# Design review: a minibinder against a RelE/ParE family toxin

The target was a RelE/ParE family toxin from a type II toxin-antitoxin system of an unclassified Bacteroides. Its binding site combined a helical surface with a strand near the N-terminus.

Target sequence: MTYRFSPQSKDDMDAIEKYYINIGNTQTGDHILESILSCVETLCSHPHLGHPEPMLREFPQGFRTFVDVPNYKIVYWLEEDIVKVATIFDCRQRPEKMYEIISWNNTWLCEPQVDKQYKYK

The starting design was an 86-residue minibinder that met this site with its second and third helices.

Starting sequence: MDKELEEAIIRFLRLLYFLKRRVSRKEFYKIYKKISSAAEKIFEEELKKSGGDKEEIEKLKNEFRRAALKLLMAKIFEDDEEEERR

Modelled complex:
């Protein structure tokens, strides 16, 4: 399998970097980012290692979460042979924020498949 | 400052930069891990030496980690952007 990072997840990783630079602990931020990238590689080999996320069960993508150390969840779903990373969720936030993030981004996470329909029938 | 240390670190970063556009994401990640491990060993050996460069060695270590990570993220996100435009 391969992987894709959504625009939201790229923004989340940038926010982690900026937060730790701002508090004077750049090294911790870098470690967290490297750990997230390592976990995504692992998920490509073991895509069911994360658990179905009950809070997101209503979305058709079938979102899963994998807990990364320290205090982040990788929220992802599987589409064809691709691990799609939806967001890197900071668990220090209210759990309901995860639903809000996914709901807010759902329109562009679920782009129309016009190219696939027209390109090959 | 130890000029040989600086030169070794610069060579590591140049190798990562060169390979970024020439190997797959999986291969780049493997090479990134090997280069980072080698650099960490060099930094640990330099930090164990008596000689008073400890603060400068730590600064160079942090600069290397930052630069190497930025190259890795650029590799990963660059390929994502190409795929998403389809």
């Amino acid at each position: 399998m391969t992987y894709r990072f959504s625009p939201q997840s790229k923004d989340d990783m940038d926010a982690i970097e900026k937060y730790y630079i701002n508090i004077g602990n750049t090294q911790t931020g870098d470690h967290i980012l490297e750990s997230i990238l390592s976990c995504v590689e692992t998920l490509c080999s073991h895509p069911h290692l994360g658990h179905p996320e009950p809070m997101l069960r209503e979305f058709p993508q079938g979102f899963r979460t994998f807990v990364d150390v320290p205090n982040y969840k990788i929220v992802y779903w599987l589409e064809e042979d691709i691990v799609k990373v939806a967001t890197i969720f900071d668990c220090r936030q209210r759990p309901e924020k995860m639903y809000e993030i996914i709901s807010w981004n759902n329109t562009w996470l679920c782009e129309p498949q016009v190219d696939k329909q027209y390109k090959y029938k | 400052m130890d000029k040989e240390l600086e030169e070794a670190i610069i060579r590591f970063l140049r190798l990562l930069y060169f390979l970024k556009r020439r190997v797959s994401r999986k291969e780049f990640y493997k090479i990134y891990k090997k280069i980072s491990s080698a650099a960490e060993k060099i930094f640990e050996e330099e930090l164990k030496k008596s000689g008073g460069d400890k603060e400068e060695i730590e600064k160079l270590k942090n600069e290397f980690r930052r630069a190497a990570l930025k190259l890795l993220m650029a590799k990963i996100f660059e390929d994502d952007e190409e795929e998403e435009r389809r």

All structures and binding effects described here were computed, not measured. Each round made one or two replacements in the incumbent, the best design up to that point, and was judged against it.

## The central face of helix 3

Round 1 put phenylalanine in place of the binder's Arg65 and glycine in place of its Lys70, and the pair came out far behind in the prediction. Lys70 had formed a salt bridge with target Glu17, which glycine could not make. Arg65 had lacked a steady partner, and phenylalanine only grazed target Asp30, while binder Arg66 gained contact with target Ile21. The lost bridge and glycine's tendency to loosen helices were plausible causes, but neither replacement was tested alone.

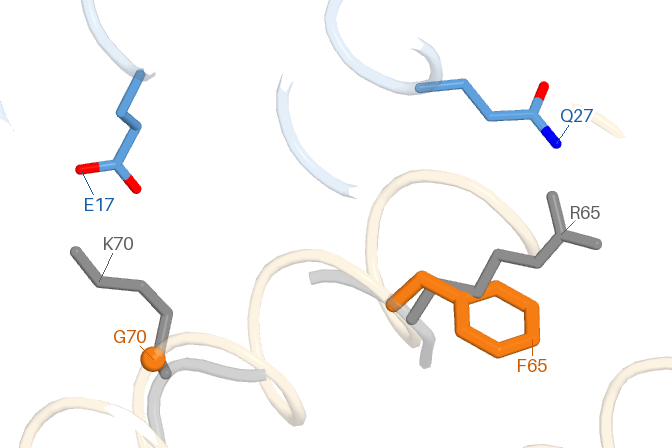
Phenylalanine in place of Arg65 and glycine in place of Lys70, with old side chains in gray, new ones in orange and target Glu17 and Gln27 in blue. The close-ups each come from a single predicted structure, whose polar contacts are dashed; the text follows the consensus of the predictions, so the two can differ.

In round 2, aspartate in place of binder Leu72 and valine in place of Ile76 were predicted to be very harmful. Leu72 had rested against target Leu37, and Ile76 against target Tyr3, Phe5 and Leu37. The variant could not be placed reliably, so its contacts were unknown. A charge and a shortened side chain probably suited this hydrophobic patch poorly.

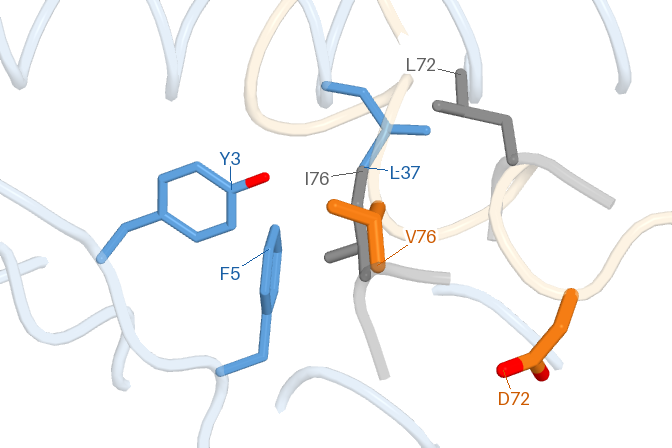
Aspartate in place of Leu72 and valine in place of Ile76, laid onto the earlier design's pose, with target Tyr3, Phe5 and Leu37.

Round 3 tried aspartate in place of binder Lys70 with leucine in place of Phe77, and fell behind in the prediction. The salt bridge to target Glu17 gave way to two neighbouring negative charges. Leucine kept the ring's contacts with target Phe5, Lys10 and Met13 and added a backbone hydrogen bond to Lys10. Elsewhere, binder Asn62 stopped resting on target Gln27, and binder Asp80 lost its hydrogen bond to the target strand. Repulsion at position 70 seemed the likelier cause.

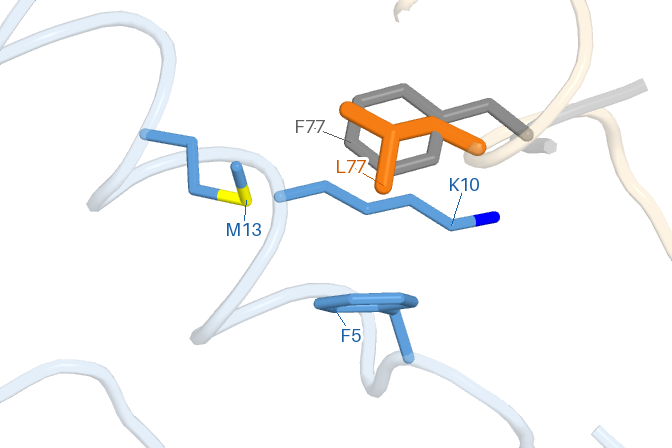
Leucine in place of Phe77, with target Phe5, Lys10 and Met13.

Glutamate in place of binder Leu72, the sole replacement in round 4, came out far behind in the prediction. Where leucine had covered target Leu37, the variant yielded no dependable binding arrangement. An acid here was therefore enough to disrupt the modelled complex, suggesting that aspartate alone could have accounted for round 2.

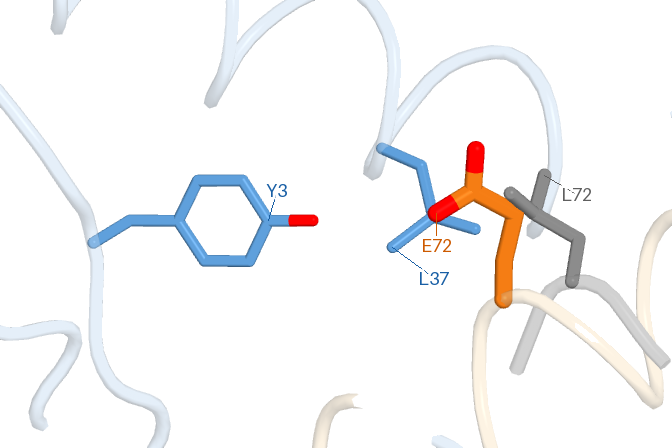
Glutamate in place of Leu72, with target Tyr3 and Leu37.

## The flanks of the helix 3 contact

Round 5 placed tyrosine in place of binder Glu84, near the C-terminus, and was predicted to be harmless. Glutamate had only brushed target Phe5, Pro7 and Lys10, and tyrosine made a similarly faint contact with target Arg4. Neither seemed engaged enough to matter, and the starting design remained the incumbent.

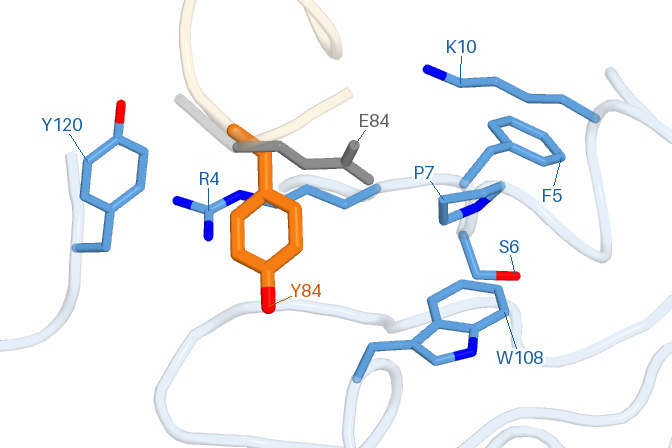
Tyrosine in place of Glu84, with target residues including Arg4, Phe5, Pro7 and Lys10.

In round 6, histidine in place of binder Arg66 was predicted to be helpful. Arginine had lain against target Glu17 and Thr26, with salt bridges to Glu17 and Asp30. Histidine gave up the bridges but fitted against all three residues and hydrogen-bonded to Asp30. Binder Lys70 also settled against target Glu17, while binder Tyr29 reached target Leu37 and the backbone of Ser38. The compact ring may have let the surfaces seat more closely. His66 was carried forward.

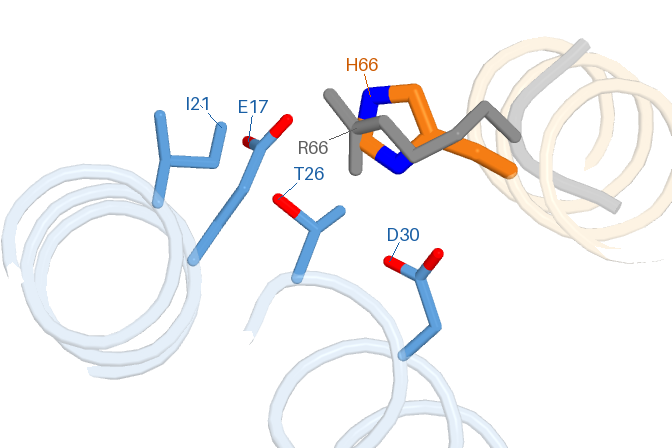
Histidine in place of Arg66, with target Glu17, Ile21, Thr26 and Asp30.

## The target's strand and its Gln27 edge

Round 7 combined methionine in place of binder Arg25, on helix 2, with histidine in place of Phe77, and came out behind the new incumbent in the prediction. Methionine stayed against target Tyr3 but lost arginine's hydrogen bonds to target Thr2 and the Tyr3 backbone. Histidine kept target Lys10 and bonded to Asp14, while leaving Phe5 and Met13. Binder Tyr29 lost its recent gains, and binder Leu69 parted from target Glu34. Either replacement could have been responsible.

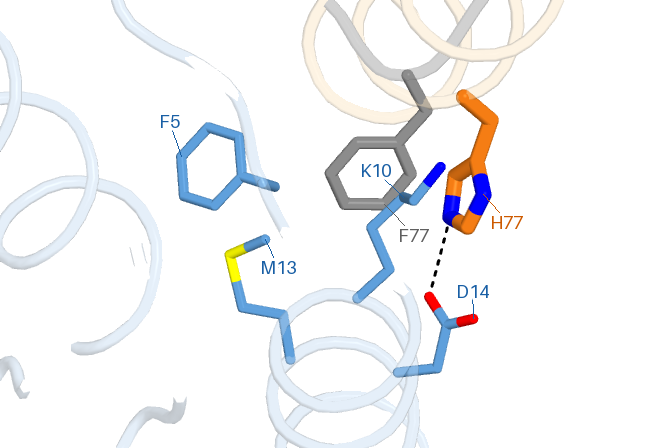
Histidine in place of Phe77, with target Phe5, Lys10, Met13 and Asp14.

Histidine in place of binder Asn62, on helix 3, left the prediction essentially unchanged in round 8. Both side chains lay against target Gln27 and hydrogen-bonded to it, so the ring apparently did the same job as the amide. Asn62 stayed.

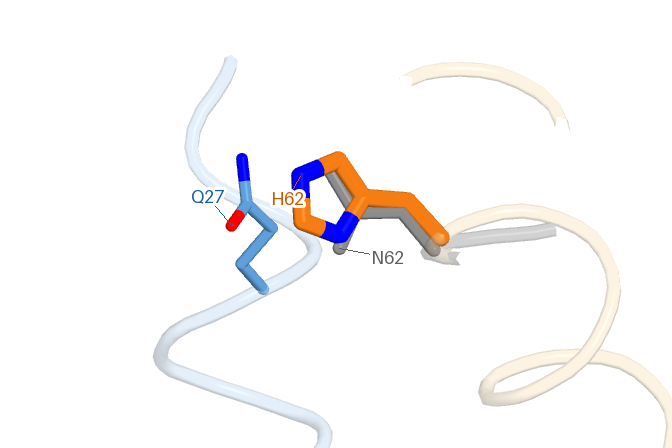
Histidine in place of Asn62, with target Gln27.

Round 9 put valine in place of binder Asp80, late in helix 3, and was predicted to be harmless. Aspartate had contacted target Arg4, Phe5 and Lys10 and hydrogen-bonded to the Phe5 backbone. Valine kept only a nonpolar contact with Phe5. The contacts did not explain why those losses cost so little, and the incumbent was retained.

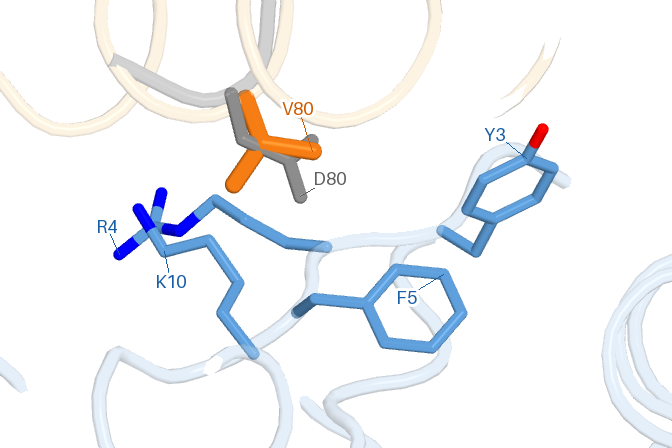
Valine in place of Asp80, with target Tyr3, Arg4, Phe5 and Lys10.

Round 10 paired lysine in place of binder Arg25 with glutamine in place of Asp80, and came out ahead in the prediction. Lysine lost the bond to target Thr2 but still lay on Tyr3 and bonded to its backbone. Glutamine left target Lys10 while keeping Arg4, Phe5 and the Phe5 backbone bond. Binder Tyr29 lost its hold on target Leu37 and the Ser38 backbone.

The contacts showed no obvious gain. A neutral amide, able to donate and accept hydrogen bonds, may have suited the strand edge better than an acid, but the credit could not be divided. Lys25 and Gln80 joined His66 in the incumbent.

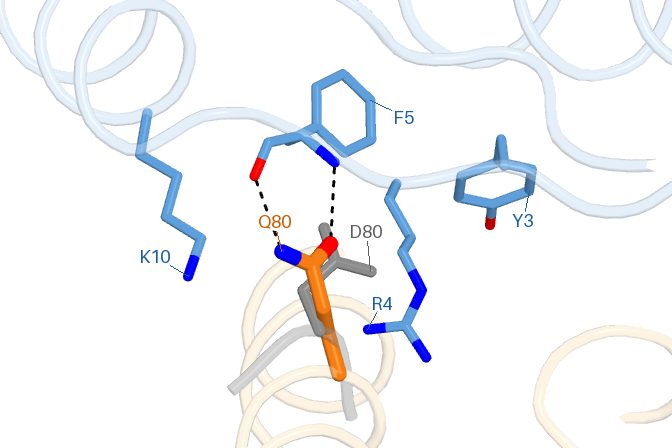
Glutamine in place of Asp80, with target Tyr3, Arg4, Phe5 and Lys10.

In round 11, valine in place of binder Ile35 and histidine in place of Asn62 came out about level in the prediction. Position 35, on helix 2, had no lasting target contact with either side chain. Asn62 now touched target Gln27 without a hydrogen bond, and histidine restored one. Binder Tyr29 also bonded to target Ser38, and binder Tyr32 settled against target Glu34. These additions brought no computed advantage, and neither replacement was kept.

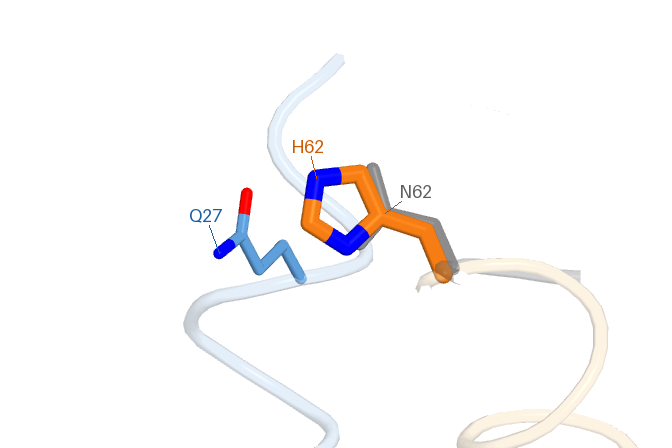
Histidine in place of Asn62, shown beside target Gln27.

Round 12 tested histidine in place of binder Asn62 alone, and it was predicted to be harmless. It again added a hydrogen bond to the existing contact with target Gln27, perhaps merely exchanging one made with water. The match with round 11 suggested that valine at 35 had been neutral too. The incumbent stood.

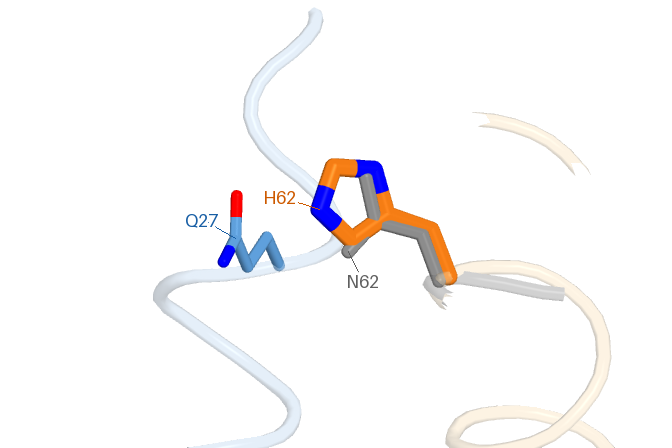
Target Gln27 with histidine in place of binder Asn62.

## Helices 2 and 3 around target Glu34 to Glu41

Asparagine in place of binder Tyr29 and methionine in place of Ile76 were together predicted to be harmful in round 13. Asparagine kept tyrosine's contact with target Glu41. Methionine retained target Tyr3, Phe5 and Leu37 and also reached Glu41, while binder His66 gained a hydrogen bond to target Glu17. The contacts did not account for the setback. Flexible methionine may have filled the patch less snugly, or asparagine may have weakened helix 2.

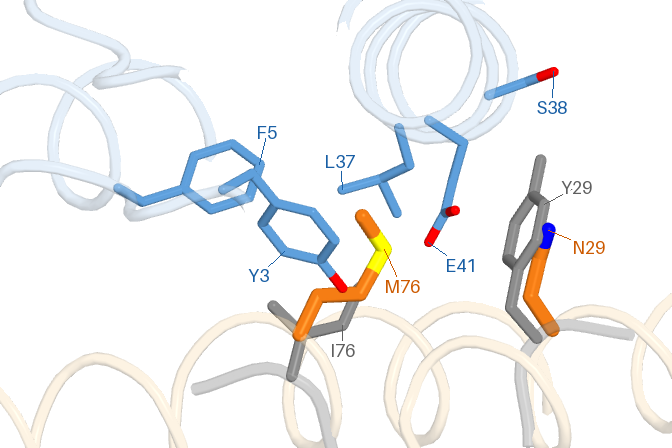
Methionine in place of Ile76 and asparagine in place of Tyr29, with target Tyr3, Phe5, Leu37, Ser38 and Glu41.

Round 14 put histidine in place of binder Tyr29 and serine in place of Phe77, and the prediction hardly moved. Histidine kept target Glu41 and added Leu37, and binder Lys33 gained a hydrogen bond to target Ser38. Serine gave up target Phe5 and Met13 and only skimmed Lys10. Either the gains on helix 2 offset that loss, or Phe77 mattered less than its contacts implied. The pair was not adopted.

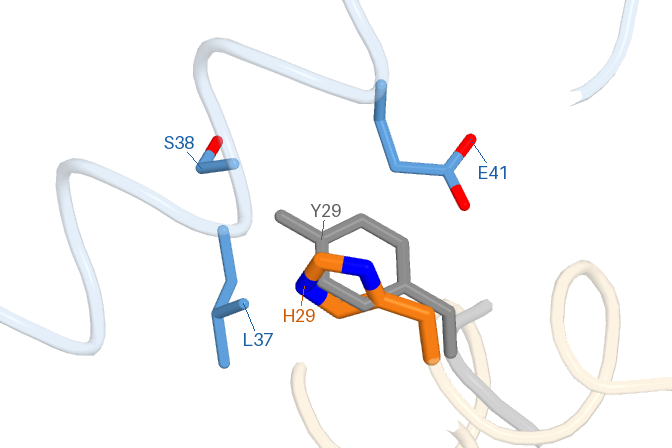
Histidine in place of Tyr29, with target Leu37, Ser38 and Glu41.

With proline in place of binder Arg65 and isoleucine in place of Glu83, round 15 came out far behind in the prediction. In the incumbent, these helix 3 residues had formed salt bridges with target Glu34 and Arg4, respectively, and neither newcomer found a steady partner. The binder shifted: its Tyr32 lost a hydrogen bond to target Glu34, and its Asn62 and Gln80 no longer rested on target Gln27 and Phe5. Proline probably distorted the helix, although the lost bridges could also have contributed.

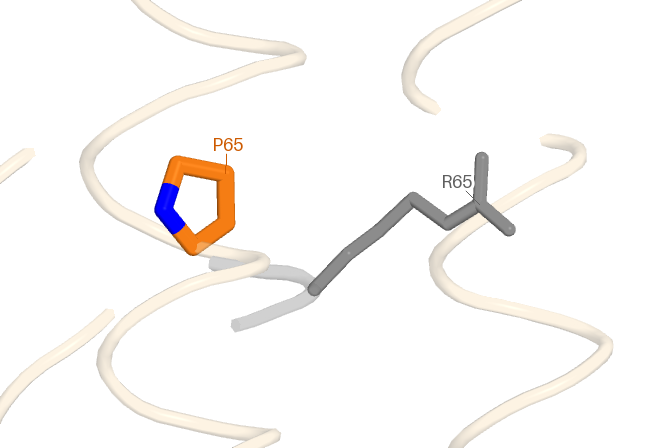
Proline in place of Arg65, with the old binder laid onto the new pose and no target residue near enough to draw.

In round 16, lysine in place of binder Tyr32 and aspartate in place of Asn62 were predicted to be harmless. Lysine turned a hydrogen bond with target Glu34 into a salt bridge, and aspartate stayed against target Gln27 and bonded to it. Binder Tyr29 regained target Leu37 and the Ser38 backbone, and binder Arg65 leaned against target Glu34. These polar contacts appeared largely interchangeable, and the incumbent was kept.

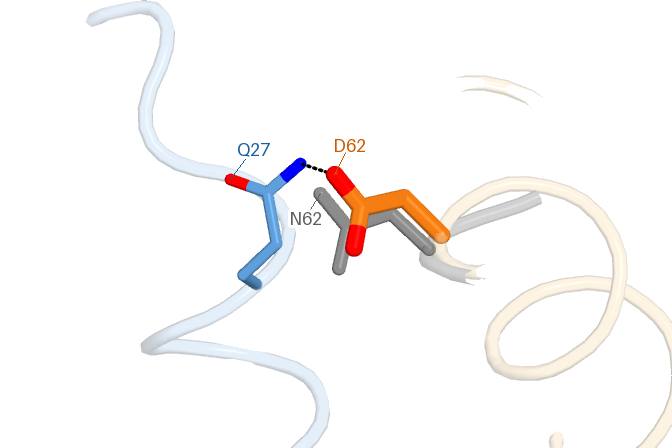
Aspartate in place of Asn62, with target Gln27.

## The whole interface

The best design was that of round 10, with lysine in place of Arg25, histidine in place of Arg66 and glutamine in place of Asp80. It came out far ahead of the starting design in the prediction, with a confidently modelled interface.

Final sequence: MDKELEEAIIRFLRLLYFLKRRVSKKEFYKIYKKISSAAEKIFEEELKKSGGDKEEIEKLKNEFRHAALKLLMAKIFEDQEEEERR

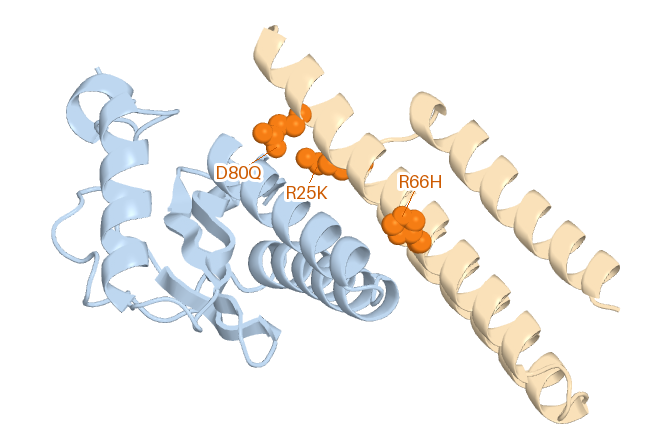
The final complex, with the target in pale blue, the binder in pale orange and the side chains that differ from the start as orange spheres.

The predictions favored a hydrophobic centre on helix 3, with binder Leu72 and Ile76 covering the patch formed by target Tyr3, Phe5 and Leu37. The evidence was strongest for Leu72, since Ile76 was never replaced alone. Binder Leu69 and Met73 extended this surface over target Leu33 but went untested. Binder Phe77 covered target Phe5, Lys10 and Met13, yet was dispensable in one pairing.

Around that centre, the predictions favored histidine at binder position 66, facing target Thr26 and Asp30, the only gain traced to a single replacement. They also favored binder Lys25 and Gln80 as a pair, both bonding to the target strand's backbone, and probably a positive charge at 70 opposite target Glu17. Binder positions 32, 35, 62 and 84 tolerated the alternatives tried, without predicted benefit.

The clearest thing to avoid was an acid at binder position 72. Judged only from paired replacements, the predictions also argued against proline or phenylalanine at 65, glycine or aspartate at 70, methionine at 25, and asparagine at 29 combined with methionine at 76.